Substitutions in a minibinder directed at a Heteroderinae BTB domain-containing protein

The starting design is a minibinder of 92 residues that lays three helices against a largely helical surface of its target, a BTB domain-containing protein from Heteroderinae. The target sequence may represent a single domain of that protein. All structures and outcomes here are computed predictions, not measurements.

Target sequence: MSKSDSLGGRMKRLLGTGDGADVHFLVEEGDEQELLPAHTQILMASSDVFEAMFRFDARNAKVAGAAGTVKEVKPVEVPDVEVGAFKTMLAFIYADDLRGLNGENAIAVLCAANKYDVDGLVKACVDFPKAKLSNVFIALVQARFLGKE

Starting design: MSEKEVIKRWIKVLKKILKKIKKAKEFNVEDLLKYYIERRLAKMVQDDGDPSDHPEIREVIKKFVKEMAEADNVDELEKIVKDTLKDLEALL

Predicted starting complex, target first:
């Protein structure tokens, strides 16, 4: 059975194209900003934080429309989250995809997953396979910095 | 690099590491933090080139390496990094 049209593969394409996106995240870290399209129904299914966020936004849009203001779609600001970590969280939410998770970003991804209550990703980061690098680190520091004593 | 430049670079990197430890403290992920810390510092040491002739920081770093190997929880990791920062700053 071919997996080229798997649900996961289709969800990743949806994330990548942003087709039908009804929300944008402005994700900021340092001097970098990135605007990321997303789909509220998918986010709400995966996260109580997103569920509350977008249910509340729907109520606010209804109130704003009643007040006669010009309706503008504002991006959701995401300060204090690394862009790569947010993208990794979205890939997990959409397609159960952990390929972006590595030893260099696992802490940042953990923090993002906790902020948005993505429990499966929190667990994946906590359980991230940790090679025994202590021997390599000790050997490198001894060879380069401390000498062989 | 001069010994003072090496010390300042270690301080800069360890301060960044301390921020990561504090952000991740509630998750009790000492093994993941230890893995992150070790990789970050190994990269810094590898990028420094010739490691010779840094005797004043050698005992501080030797102690740090030994304590990191023995650490069992995030609070110990935090204390080790803070103490190492204090020791390195005293050498400036």
């Amino acid at each position: 059975m071919s997996k080229s049209d798997s649900l996961g593969g289709r969800m990743k394409r949806l994330l990548g194209t942003g087709d039908g996106a009804d929300v944008h995240f402005l994700v900021e870290e340092g001097d970098e900003q990135e605007l990321l399209p997303a789909h509220t129904q998918i986010l709400m299914a995966s996260s109580d934080v997103f569920e509350a966020m977008f249910r509340f936004d729907a109520r606010n849009a209804k109130v704003a429309g009643a007040a006669g203001t010009v309706k503008e779609v504002k991006p959701v600001e995401v300060p204090d989250v690394e862009v790569g970590a947010f993208k990794t969280m979205l890939a997990f939410i959409y397609a159960d995809d952990l390929r972006g998770l590595n030893g260099e970003n696992a802490i940042a991804v953990l923090c993002a997953a906790n902020k948005y209550d993505v429990d499966g990703l929190v667990k994946a980061c906590v359980d991230f396979p940790k090679a025994k690098l202590s021997n390599v680190f000790i050997a490198l520091v001894q060879a380069r910095f401390l000498g062989k004593e | 690099m001069s010994e003072k430049e090496v010390i300042k670079r270690w301080i800069k990197v360890l301060k960044k590491i301390l921020k990561k430890i504090k952000k991740a403290k509630e998750f009790n992920v000492e093994d993941l933090l230890k893995y992150y810390i070790e990789r970050r510092l190994a990269k810094m040491v590898q990028d420094d080139g010739d490691p010779s002739d840094h005797p004043e920081i050698r005992e501080v770093i030797k102690k740090f390496v030994k304590e990191m190997a023995e650490a069992d929880n995030v609070d110990e990791l935090e204390k080790i990094v803070k103490d190492t920062l204090k020791d390195l700053e005293a050498l400036l």

On binder helix 1, K20 forms a salt bridge with target E82, while K23 and F27 lie along target L110, C111 and N114. In the following loop, V29 touches target L110 and V126. Helix 2 sets L32 and L33 against target I107, Y35 against target G103 and L133, and E38 against target F137, and it pairs R39 with target E104. Farther along the binder, P51, I61 and V65 cover the patch formed by target V141 and F145.

Each step alters the best design so far, called the template, and is compared with it. All substitutions are in the binder, and target residues are identified as such.

1. V29L ranks worse than the starting design, which remains the template. The loop valine rests on target L110 and V126, whereas the leucine variant cannot be placed reliably. The longer side chain may fit poorly here, but there are no dependable new contacts to confirm this.

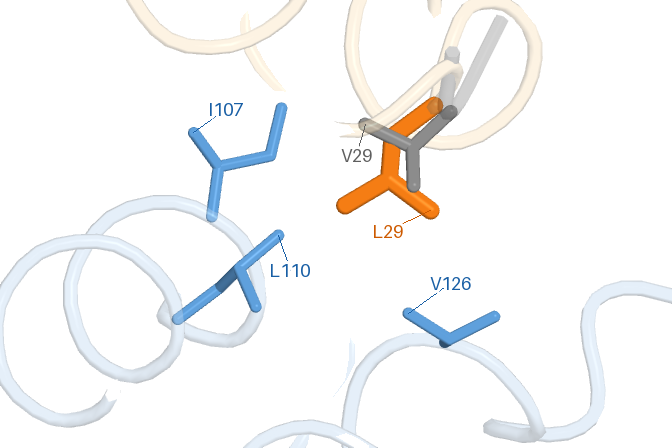
V29L is shown beside target I107, L110 and V126, with the old side chain in gray, the new one in orange and target residues in blue. Dashes in these pictures mark polar contacts in a single prediction; some don't hold up in repeat predictions, and the text doesn't count them.

2. Together, E38M and Q46K are expected to reduce affinity and are not kept. Both lie on helix 2, where E38 leans on target F137 and Q46 has no lasting contact. The variant's position on the target is uncertain, so the contacts cannot explain the decline.

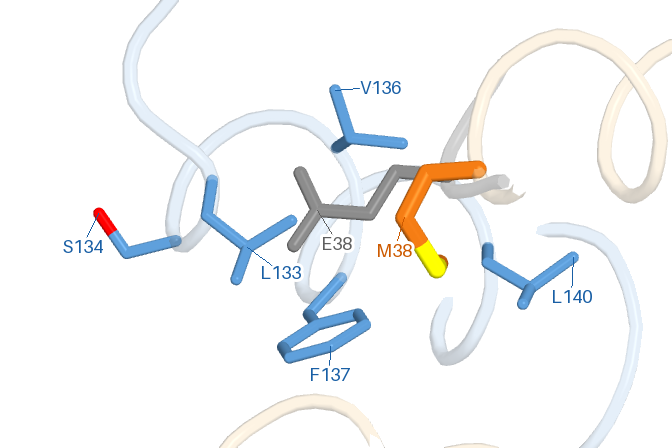
E38M is shown with target L133, S134, V136, F137 and L140.

3. With A42F and S52K, the design ranks far better and becomes the template. On helix 2, A42 only grazes target L140, but the phenylalanine lies against target F137, L140 and V141. In the loop, S52 brushes target R144, and its lysine replacement finds no regular partner. Nearby, E38 shifts from target F137 to I138, R39 gains target F137, and L41 reaches target V141. Covering a hydrophobic patch with an aromatic ring is a plausible explanation, although neither substitution is tested alone.

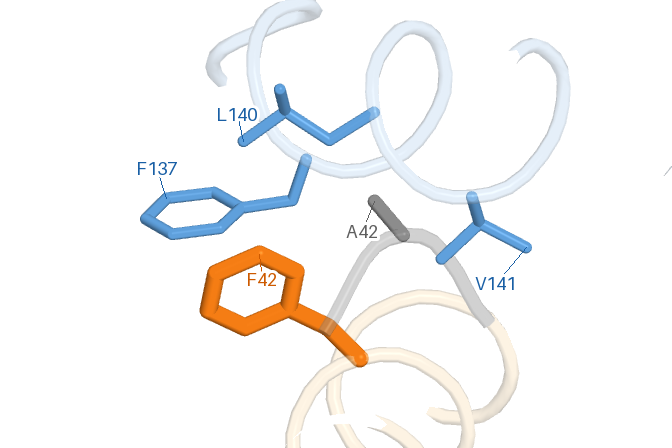
A42F is shown with target F137, L140 and V141.

4. The pair K16R and L33A ranks far worse and is discarded. In the template, K16 on helix 1 lightly touches target E29 and G30, and L33 on helix 2 sits on target I107. No reliable arrangement emerges for the variant. Arginine preserves the charge while alanine removes most of a hydrophobic side chain, so lost packing may contribute, but the two effects cannot be separated.

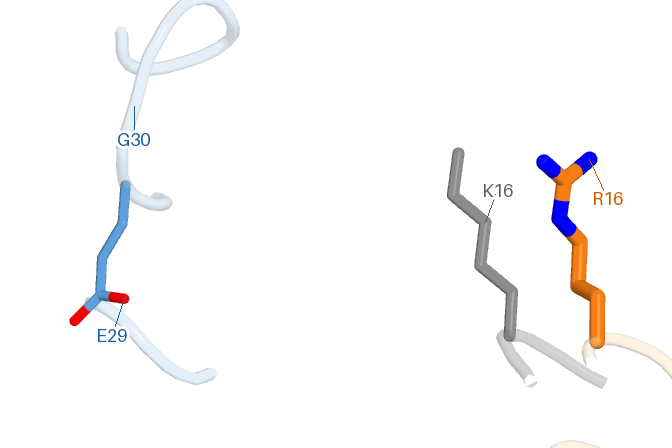
K16R is shown near target E29 and G30.

5. K23I is expected to enhance affinity and enters the template. The lysine on helix 1 touches target C111 and hydrogen-bonds to the backbone of target D80. Isoleucine gives up that bond and settles among target I107, L110, C111 and N114. Binder D31 also gains target L133, although V29 loses target I107 and L110, and L32 loses target I107. This mostly nonpolar helix face appears to suit a branched hydrocarbon better than a flexible, charged side chain.

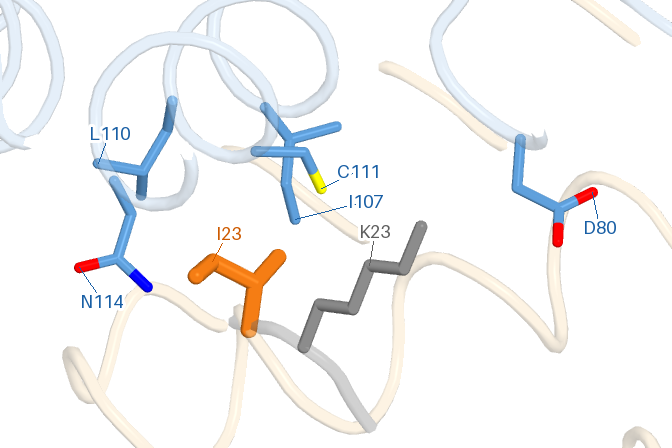
K23I is shown with target D80, I107, L110, C111 and N114.

6. Combining K20H with A24L is expected to reduce affinity greatly, and the template stands. K20 pairs with target E82 and lies along target I107 and A108, whereas histidine touches target I107 and C111 without the salt bridge. Leucine at position 24 makes fuller contact with target I107 than alanine does, but I23 loses that same partner. Among other shifts, K16 takes up target E82 and K12 parts from target D31. Disturbed charge pairing and crowding along helix 1 are both possible causes.

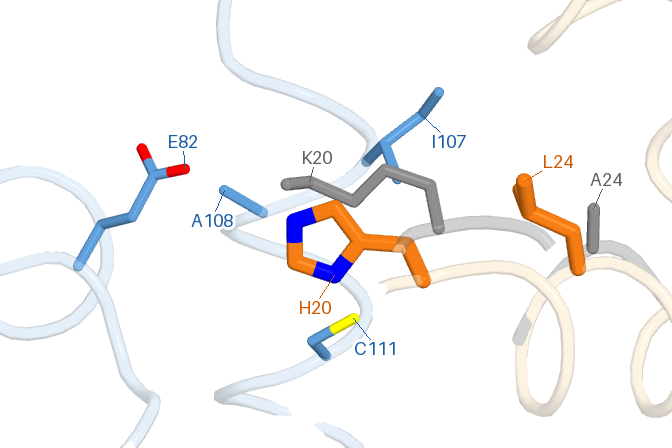
K20H and A24L are shown with target E82, I107, A108 and C111.

7. The design carrying K16E and D72E ranks worse and is set aside. K16 just reaches target E29, while the glutamate has no persistent contact, nor does either residue at loop position 72. Elsewhere, R40 loses a salt bridge with target E82. Placing a negative charge beside an acidic target loop may cause repulsion, though this step does not isolate that effect.

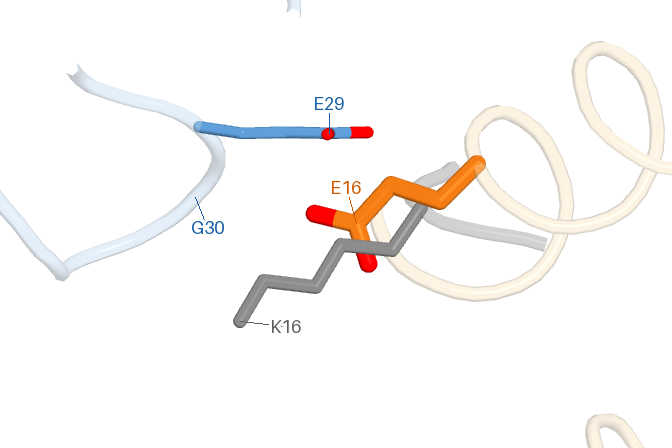
K16E is shown near target E29 and G30.

8. K66R and A69L together rank better, and both are carried forward. On helix 3, K66 has no stable partner, but arginine lies against target L146. Leucine turns the marginal contact of A69 with target I138 and Q142 into closer packing, while V65 loses target Q142. The larger side chains seem to span the gap to the target helix, and either or both could account for the gain.

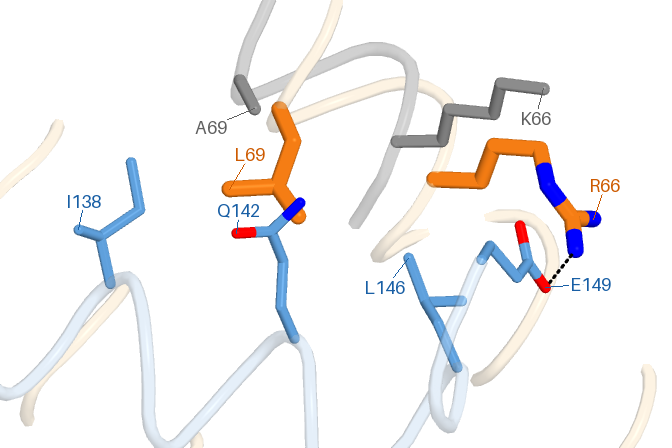
A69L and K66R are shown with target I138, Q142, L146 and E149.

9. I61S with K62R leaves the ranking about level, so the template is retained. Serine still touches target F145, as isoleucine does. Where K62 skims target F145 and L146, arginine hydrogen-bonds to the backbone of the former and rests on the latter. L41 also gains target F145. The substitutions may each be neutral, or the new contacts may offset the smaller side chain at position 61.

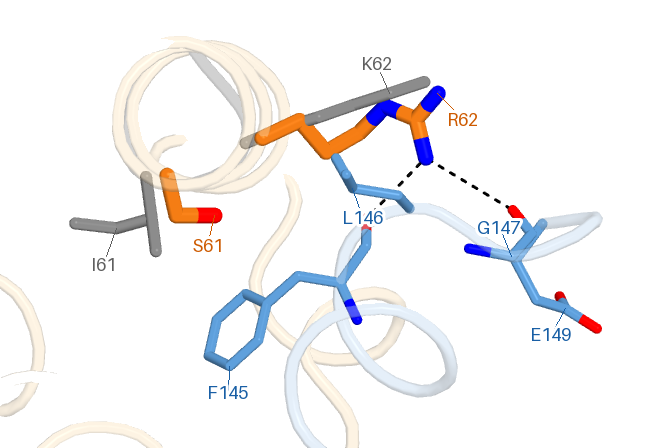
K62R and I61S are shown with target F145, L146, G147 and E149.

10. K62M is expected to reduce affinity and is not adopted. Methionine replaces the lysine's glancing contacts with packing against target F145. R58 also engages that residue, and K16 meets target E29. However, W10 and V65 lose target F145, and L41 loses target V141. The new packing may therefore come at the expense of a better existing arrangement.

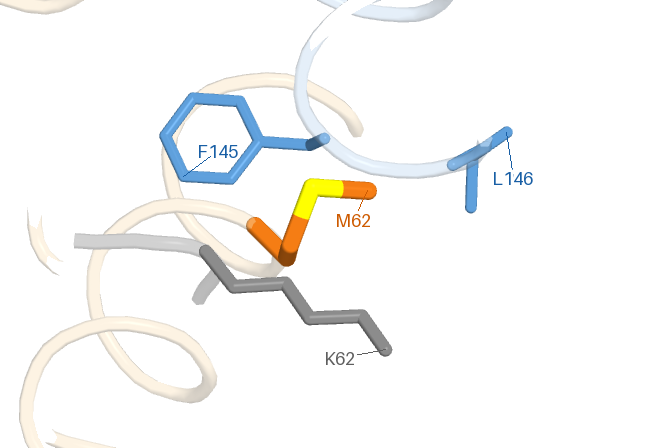
K62M is shown with target F145 and L146.

11. R39K ranks worse, so arginine stays. Both side chains extend from helix 2 across target E104 and F137, and both form a salt bridge with the glutamate. The contacts thus leave the difference unexplained. Arginine's flat guanidinium group may offer better geometry beside a carboxylate and an aromatic ring.

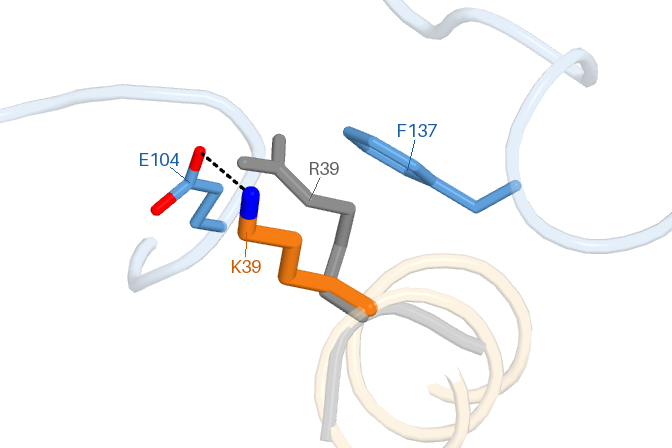
R39K is shown with target E104 and F137.

12. Y36R is expected to reduce affinity sharply, leaving the template unchanged. The tyrosine on helix 2 hydrogen-bonds to target E82 and presses against target E82 and I107. Arginine turns instead to target G103 and E104, bonding to the glycine backbone. Its new contacts apparently cannot replace a ring that covers nonpolar surface while presenting a hydroxyl group.

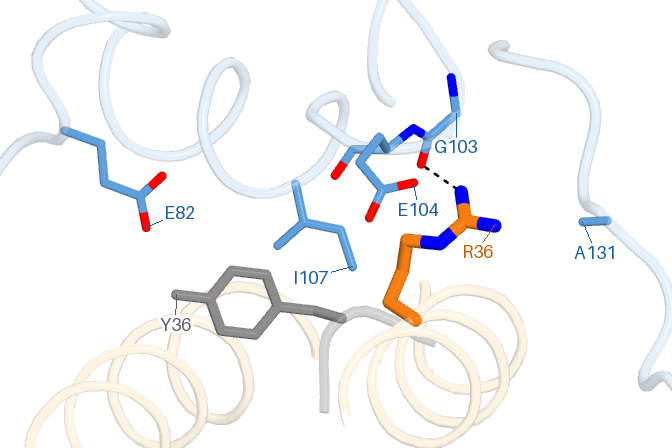
Y36R is shown with target E82, G103, E104, I107 and A131.

13. K62L ranks worse and is dropped. Leucine sits on target F145, which the lysine scarcely reaches. F42 gains target V141 and M68 gains target I138, but V65 and R66 lose target L146, and L69 loses target Q142. As with methionine, a hydrophobic residue here seems to disturb neighboring packing. The level result with arginine in step 9 is compatible with a preference for positive charge.

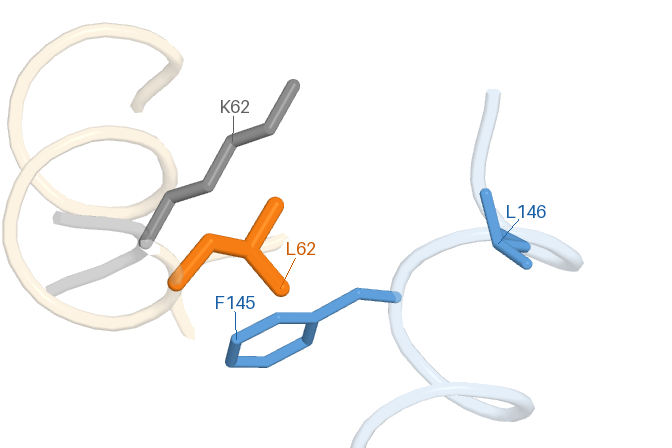
K62L is shown with target F145 and L146.

14. Introducing L33S and F42I makes the design rank far worse, and neither is retained. Serine loses the leucine's contact with target I107. At position 42, the ring covers target F137 and L140 in the current template, whereas isoleucine meets target L140 and V141. E38 also loses target I138, while V29 gains target V126. Helix 2 gives up hydrophobic bulk at separate patches, and either loss could be responsible.

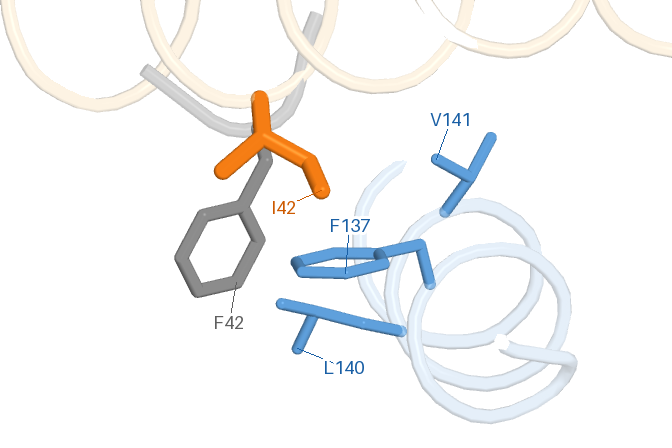
F42I is shown with target F137, L140 and V141.

15. I61L is expected to leave affinity essentially unchanged, and the template keeps isoleucine. Both isomers rest on target F145, with no contact changes elsewhere. This helix 3 position appears tolerant of differences in side-chain shape.

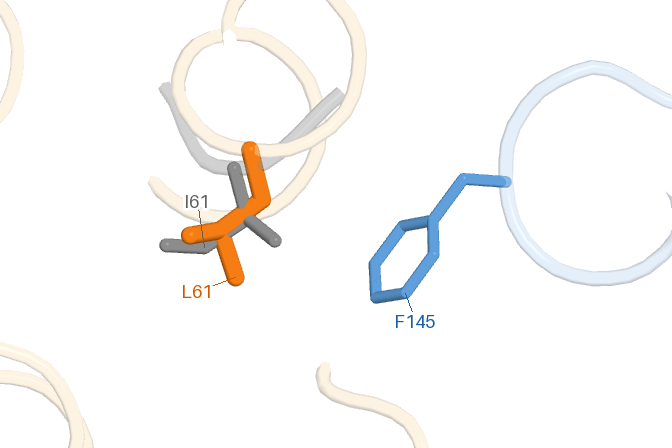
I61L is shown with target F145.

16. K16Y combined with Y36R ranks far worse and is not carried forward. In the current template, K16 forms salt bridges with target E28 and E32, which tyrosine exchanges for packing and a hydrogen bond with target E82. R36 this time keeps target I107 and pairs with target E82 and E104. K62 also pairs with target E149, while K20 loses target A108. Since Y36R alone ranks far worse too, new salt bridges seem a poor replacement for Y36, and the effect of K16Y remains unresolved.

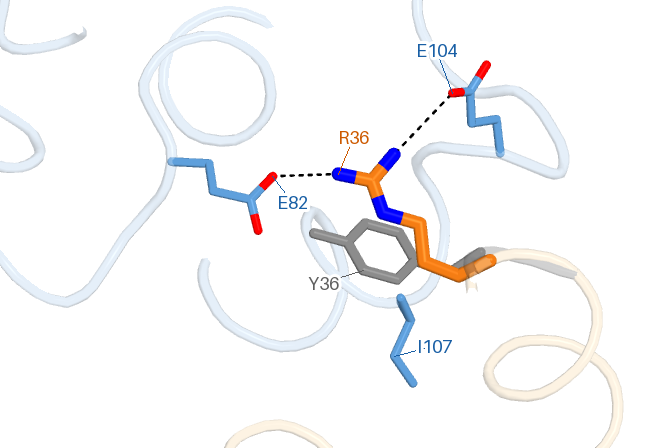
Y36R is shown with target E82, E104 and I107.

17. Y36A is expected to reduce affinity, so tyrosine remains. Alanine loses the hydrogen bond and packing at target E82 and makes only faint contact with target E104 and I107, although V29 gains target V126. Together with the arginine variants, this suggests that the site favors tyrosine's combination of aromatic bulk and a polar tip.

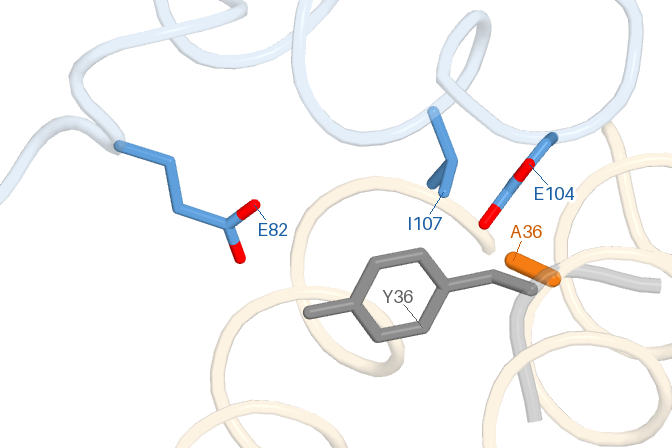
Y36A is shown with target E82, E104 and I107.

18. Y35V and I61V together rank worse, and the template is kept. Y35 spreads from helix 2 across target G103, E104, L133, S134 and F137, while valine retains only target E104 and L133. V61 preserves the contact with target F145. Elsewhere, I23 loses target I107 and N114, and V29 gains target V126. Given the earlier tolerance at position 61, reduced coverage at position 35 is the likelier cause, though it is not isolated.

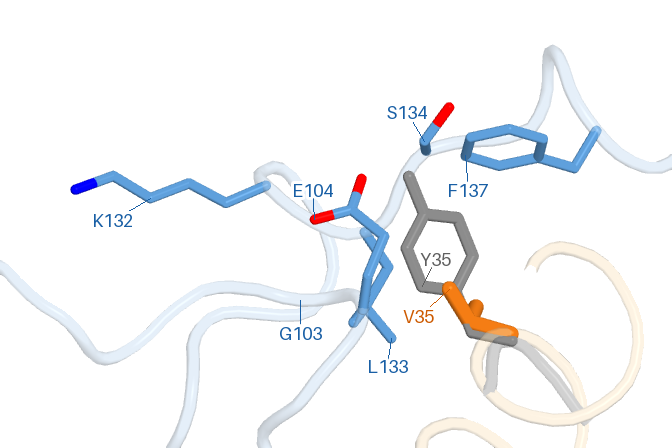
Y35V is shown with target G103, E104, K132, L133, S134 and F137.

The best design overall is the template established in step 8, carrying K23I, A42F, S52K, K66R and A69L. It ranks far better than the starting design, and its interface is predicted with confidence.

Final design: MSEKEVIKRWIKVLKKILKKIKIAKEFNVEDLLKYYIERRLFKMVQDDGDPKDHPEIREVIKKFVREMLEADNVDELEKIVKDTLKDLEALL

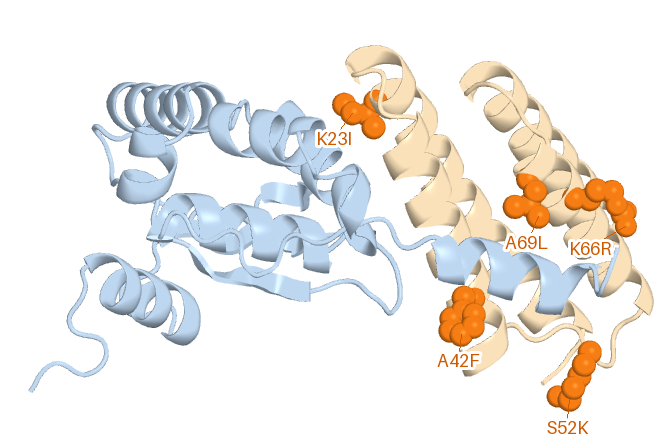
The final complex is shown with the target in pale blue, the binder in pale orange and the side chains that differ from the start as orange spheres.

The predictions favor a binder that covers two hydrophobic regions of this target. Around target A106, I107, L110 and C111, they favor a branched nonpolar residue at position 23, accompanied by F27, L32 and L33. Along the target helix from F137 to L146, the favored design has an aromatic ring at position 42, aliphatic side chains at 41, 65 and 69, and arginine at 66, although the evidence for 42, 66 and 69 comes from paired substitutions. The broad ring of Y35 spans the surface between these regions.

At the acidic border, the predictions favor tyrosine at position 36 for target E82 and I107, and arginine over lysine at position 39 for target E104. The best design also keeps lysines at 12, 16 and 20, facing the target's acidic loops. Position 61 is more permissive, accepting leucine about as well as isoleucine.

The substitutions to avoid, on these predictions, are arginine or alanine at 36, leucine at 29, and methionine or leucine at 62. Designs that shrink L33, Y35 or F42, or remove the positive charge at 16 or 20, also rank worse, though always with a second substitution present. An added contact or salt bridge is not enough to predict a gain, and must be weighed against the packing it displaces.